A helical minibinder against a (2Fe-2S)-binding protein

A tyrosine set in a loop is the most distinctive residue of this site on the (2Fe-2S)-binding protein, a surface that also offers leucines, cysteines and acidic side chains. The binder is a 94-residue minibinder that meets it with two helices. All structures and binding outcomes here are computed, not measured, and reflect how a structure prediction model judges each mutant's interface.

Target sequence: MNRIELKVNGIRISREVDDNTRLLDFLREDLRLTGTKEGCSVGECGACTVIMNEKSVCSCLLLAAQCHGAEITTIEALQHDAVGKKLQNAFVRHGGVQCGFCTPGVLMSTKALLDQNPQPSDSEICEALEGNLCRCTGYQPIITSIKAILKA

Starting binder: NEYERQIREVERRIAVLNVRHEAILRLIKAAHRRLREAQMEGEESGEEVEMSDADEAAVERNKRRLYAVNLRIARLLRRRNRLEDALAAERAAQ

Co-folded model of the target and the binder:
Amino acid sequence: MNRIELKVNGIRISREVDDNTRLLDFLREDLRLTGTKEGCSVGECGACTVIMNEKSVCSCLLLAAQCHGAEITTIEALQHDAVGKKLQNAFVRHGGVQCGFCTPGVLMSTKALLDQNPQPSDSEICEALEGNLCRCTGYQPIITSIKAILKA
Amino acid sequence: NEYERQIREVERRIAVLNVRHEAILRLIKAAHRRLREAQMEGEESGEEVEMSDADEAAVERNKRRLYAVNLRIARLLRRRNRLEDALAAERAAQ
């Protein structure tokens, strides 16, 4: 067992975890934060994206023990964030959401981008989303949604 | 102090493994970038594009390598916790 302390969605958490517990499984099963999804069987689609220390990361590629001392933000926290709310509304409005499975990861990657650069270029948007695979929408509605919030 | 020395050595080993972690992650991201770029081209033509067999094999290998590196980091962090507890106990007894 590994003793970890971290901040998740603004709340201090202290837990004991096995050395091999994935961050994704910790968030979903221990903390009951089920908005973070696992998309493909190989962990490559970015559906598991969360924000750790202001940077987008794939929670299926990290172990919970590695996140000792980190600050993590998941999709559940976006509803209380002004930029997060605007982004979610734009995605619904402009067709960036269809099945909803890839949406949490894309939103998290986008939020991390906008926190670092409120006016990203098209190239920066594409780079931020390179780890997010969305088979339901294609990328154009997602890009349209992001650009709509930049114009507001 | 011997505990302090051992903590520094554990931290040094974690730092080396973090560098390895980032290097492996970059390889995984590069494969995903290639796939994404091919999918954008395929979307314009209406073709479905899958990751190449070579990139699939590399991603699978690098995911296993990343897991192994991460598990070593987790075990070193547990050792650091035990050393910190021992140091605190020694100081409290003085």

The first mutant changes the binder's E to Q at position 43 and D to F at position 85. E43, in the first helix, grazes target G138, Y139 and Q140, while D85, in the second, forms a salt bridge with target R3. The pair is predicted to weaken binding greatly, and no reliable pose emerges. Phenylalanine cannot keep the salt bridge, a plausible cause, though neither change is tested alone.

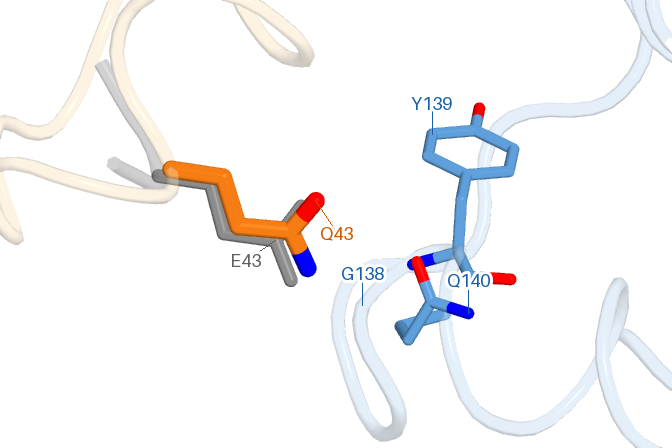
E to Q at position 43, laid onto the earlier pose, with the old side chain gray, the new one orange, and target G138, Y139 and Q140 blue. The close-ups each come from a single predicted structure, whose polar contacts are dashed; the description keeps to bonds found in a majority of the models.

Again from the starting binder, R to Y at position 36 is combined with L to Q at position 66. R36, in the first helix, rests against target C126, E130 and Y139, and L66, in the second, against target L61. This mutant underperforms badly in silico and cannot be placed with confidence. A rigid ring may fit poorly at 36, or a polar amide may spoil the contact between leucines.

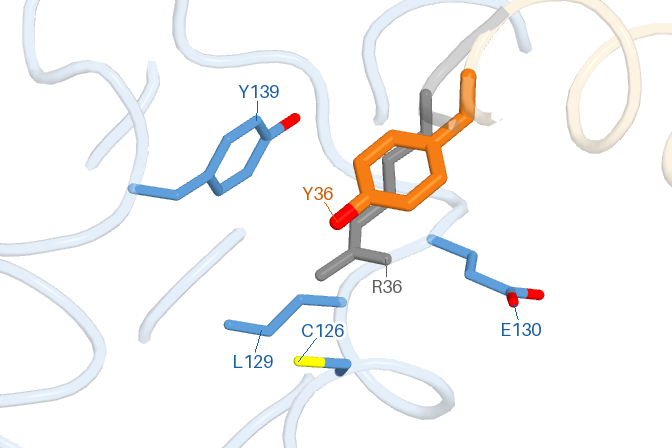
R to Y at position 36, with target C126, L129, E130 and Y139.

Q to N at position 39 shortens a first-helix residue that brushes target L133 and Y139. Predicted binding is essentially unchanged, and the starting binder is retained. N39 makes no lasting contact, suggesting that the glutamine contributes little.

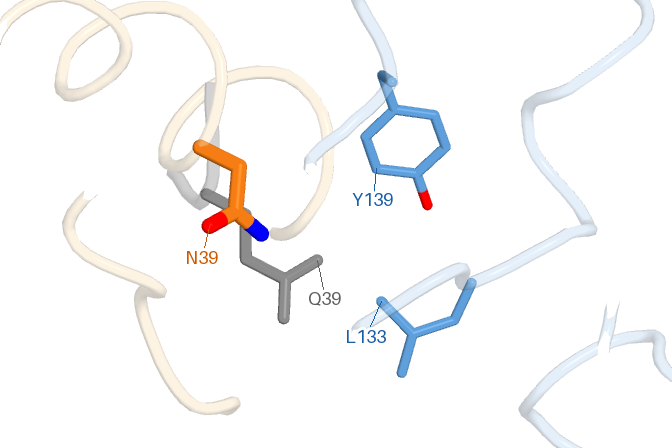
Q to N at position 39, with target L133 and Y139.

E to M at position 43 replaces the glutamate that skims target G138, Y139 and Q140. The change is predicted to strengthen binding, making this the best design so far. M43 only grazes target G138. Elsewhere, binder E48 gains a salt bridge to target R135 and binder R78 meets target M1, while binder R36 leaves target Y139. The benefit may therefore be indirect.

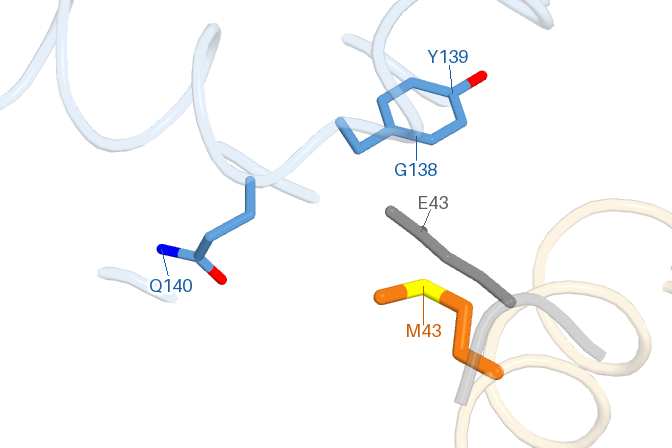
E to M at position 43, with target G138, Y139 and Q140.

With M43 in place, the next mutant carries R to P at position 36 and Y to F at position 67. R36 now leans on target E130, and Y67, in the second helix, on target L63. In silico, it underperforms. P36 contacts target L129 and Y139, but F67 only brushes target N20 and L63. Proline may distort the helix, and the looser contact at 67 could also matter.

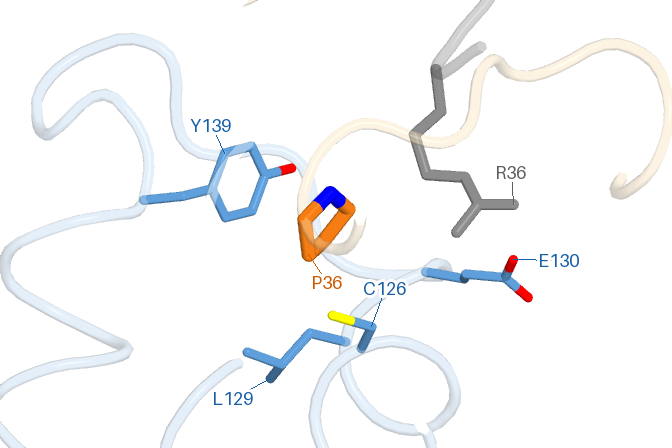
R to P at position 36, the old binder laid onto the new pose, with target C126, L129, E130 and Y139.

N to S at position 81 alters a second-helix residue that hydrogen bonds to the backbone of target R3. Much weaker binding is predicted, with no dependable pose. Serine is probably too short to reach that backbone.

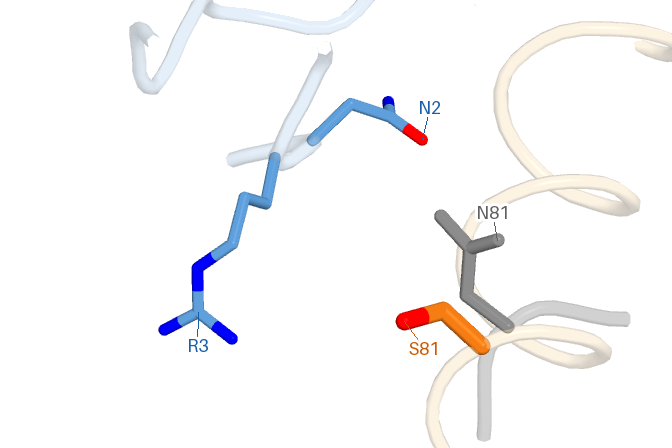
N to S at position 81, with target N2 and R3.

Also in the second helix, L to I at position 71 accompanies A to K at position 74. L71 lies against target D19 and N20, while A74 touches D19 and makes a backbone hydrogen bond to target N2. The mutant falls far behind in silico and finds no convincing placement. Lysine may crowd a spot suited to alanine, or isoleucine's branch near the backbone may disturb the fit.

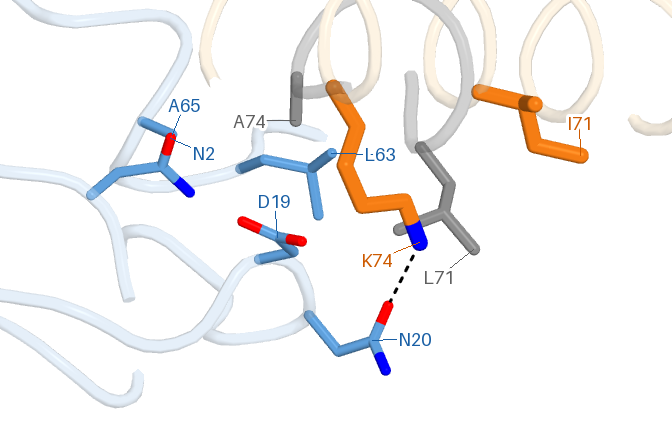
A to K at position 74 and L to I at position 71, with target N2, D19, N20, L63 and A65.

L to V at position 25 and M to I at position 43 replace first-helix residues that lightly touch target L61 and G138, respectively. Together they are predicted to weaken binding sharply. Neither new residue keeps a stable contact, and binder K63 and R78 lose their packing with target L61 and M1. Both replacements are beta-branched, which may cost reach and helix stability.

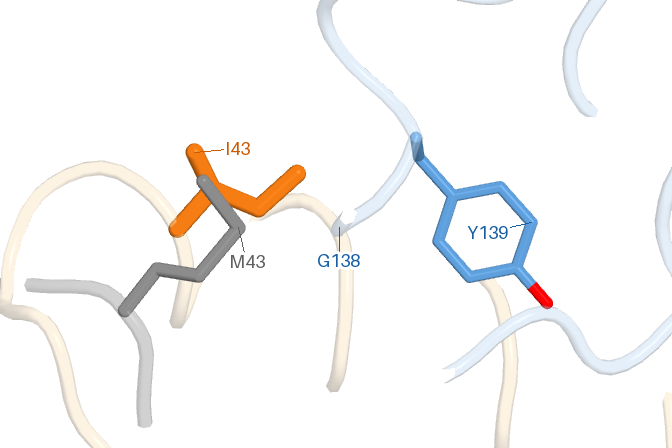
M to I at position 43, with target G138 and Y139.

Another first-helix mutant joins H to K at position 21 with R to I at position 36. H21 grazes target L62 and Q66, and R36 rests on target E130. A large loss of binding is predicted. The pose shifts, with K21 brushing target L61 and I36 meeting target C126, L129 and Y139. Binder K29 and H32 gain contacts with target E130, but the salt bridge to target R135 disappears, as does some packing on target L61 and L63. Those losses may outweigh the gains.

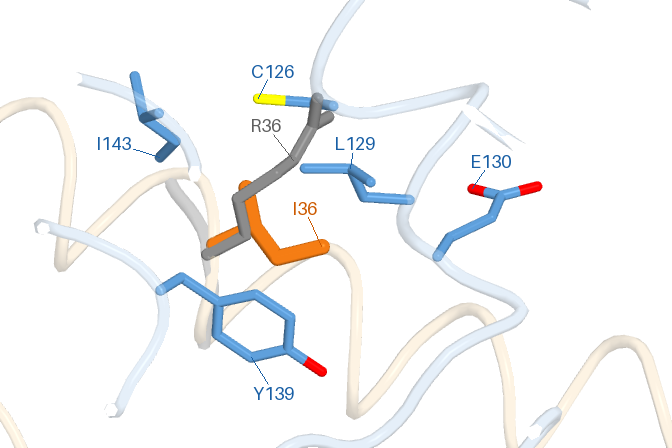
R to I at position 36, the old binder laid onto the new pose, with target C126, L129, E130, Y139 and I143.

L to Y at position 77 enlarges a second-helix residue in light contact with target N2, A65 and Q66. The mutant underperforms in silico. Y77 settles against target Q66 and H68, but binder R78 loses target M1 and N2, and the bridge to target R135 breaks. The ring seems to gain its contacts at the expense of others.

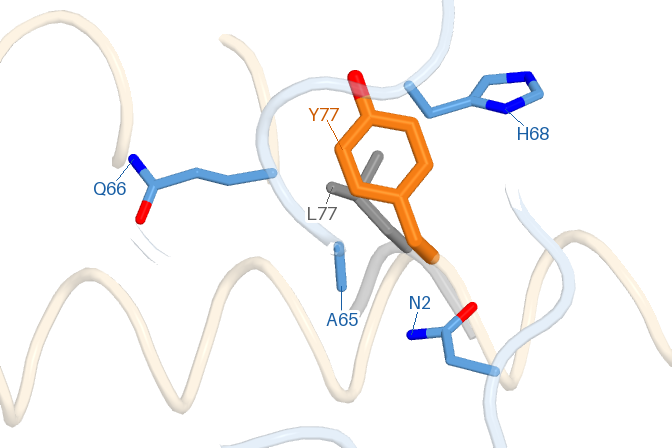
L to Y at position 77, with target N2, A65, Q66 and H68.

N to Q at position 81 comes with R to E at position 82. N81 bonds to the backbone of target R3, whereas R82 has no regular partner. This pair is predicted to strengthen binding, and both changes join M43 in the best design so far. Q81 keeps the hydrogen bond and also lies against R3, while E82 stays unengaged. Longer reach would fit the serine result, although the charge reversal at 82 may contribute.

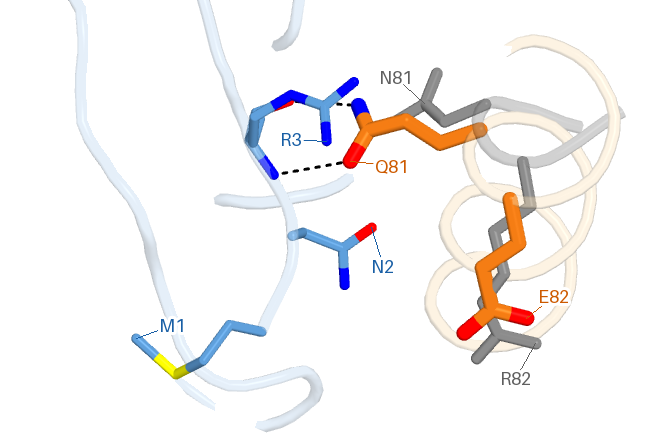
N to Q at position 81 and R to E at position 82, with target M1, N2 and R3.

H to T at position 32 removes a first-helix ring that touches target E44 and hydrogen bonds to the backbone of target G43. The computed outcome is about level, and the change is not kept. T32 merely skims target E130 and G131, so the histidine's contacts appear dispensable.

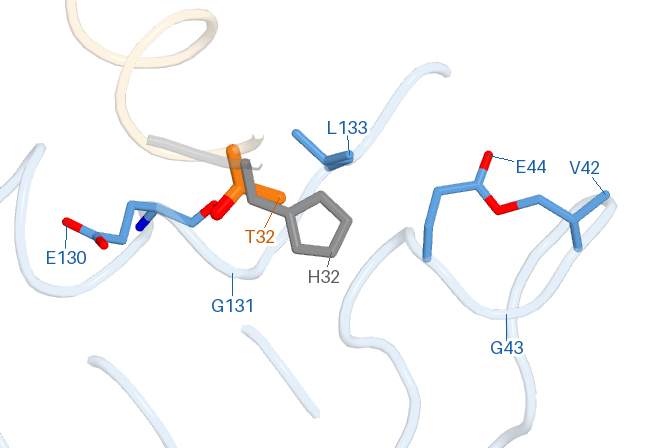
H to T at position 32, with target G43, E44, E130 and G131.

R to M at position 36 is paired with D to E at position 53. In the best design so far, R36 contacts target E130 and L133 and hydrogen bonds to target Y139 and the backbones of target E44, E130 and N132. D53, in the second helix, has no consistent contact. The mutant outperforms in silico, and both changes are carried forward. M36 nestles among target C126, L129, E130 and Y139, binder K29 gains contact with E130, and E53 remains free. A flexible, unbranched, nonpolar chain may suit this patch better than tyrosine, proline or isoleucine, though no mutant isolates position 36.

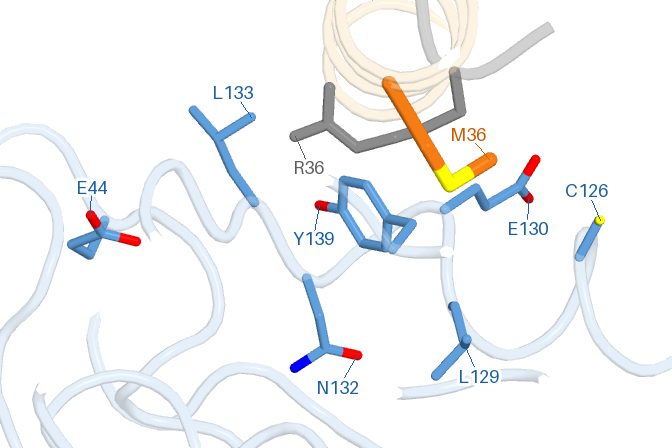
R to M at position 36, with target E44, C126, L129, E130, N132, L133 and Y139.

L to Y at position 25 and Q to Y at position 39 alter two light contacts, L25 with target L61 and Q39 with target C134, R135 and Y139. The changes are predicted to weaken binding. Yet Y25 now rests on L61, and Y39 on target R135, G138 and Y139. These fuller contacts do not explain the decline.

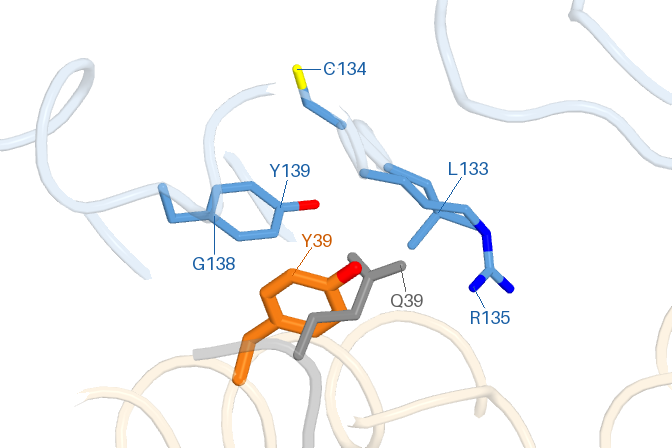
Q to Y at position 39, with target L133, C134, R135, G138 and Y139.

E to Q at position 50, in a binder loop, is combined with L to Q at position 77. E50 grazes target R135, and L77 brushes target N2, A65 and Q66. Against the best design so far, this mutant underperforms in silico. Both glutamines keep the same faint contacts, leaving the cause uncertain. Losing a negative charge near R135, or leucine's nonpolar surface, might be responsible.

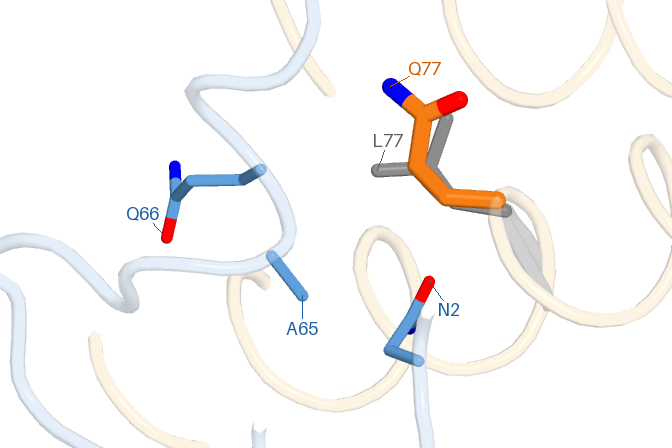
L to Q at position 77, with target N2, A65 and Q66.

The best design overall carries M36, M43, E53, Q81 and E82, and is predicted to bind far more strongly than the starting binder, with a confidently modelled interface.

Final binder: NEYERQIREVERRIAVLNVRHEAILRLIKAAHRRLMEAQMEGMESGEEVEMSEADEAAVERNKRRLYAVNLRIARLLRRRQELEDALAAERAAQ

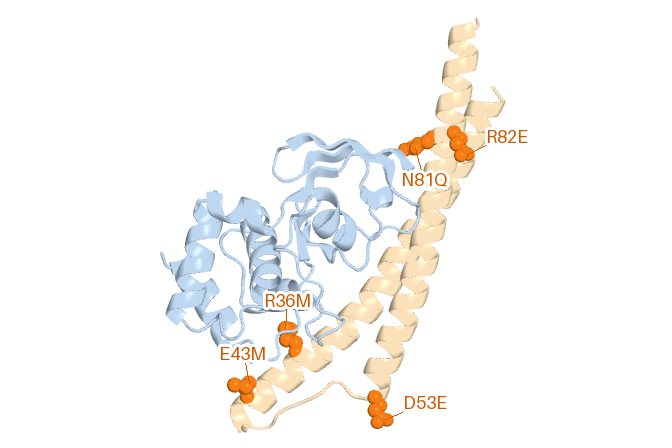
The final complex, with the target pale blue, the binder pale orange, and side chains that differ from the start as orange spheres.

On the binder's first helix, the predictions favor flexible nonpolar side chains: methionine at 36 against target C126, L129 and Y139, and methionine at 43 near target G138. Binder L35 and M40 cover target L133 and I143, and binder R33 pairs with target E130, although these three positions are untested. Positions 32 and 39 tolerate smaller polar residues.

On the second helix, the favored design keeps L66, Y67 and N70 over target L61, L63 and Q66, and L71, a small A74 and a positive R78 around target D19. Target R3 is met by a long amide at 81 and an acid at 85. The predictions disfavor serine at 81 and tyrosine at 77. Less certainly, because the changes come in pairs, they also argue against proline or a ring at 36, beta-branching at 25, 36, 43 or 71, bulk at 74, and losing the charge at 85.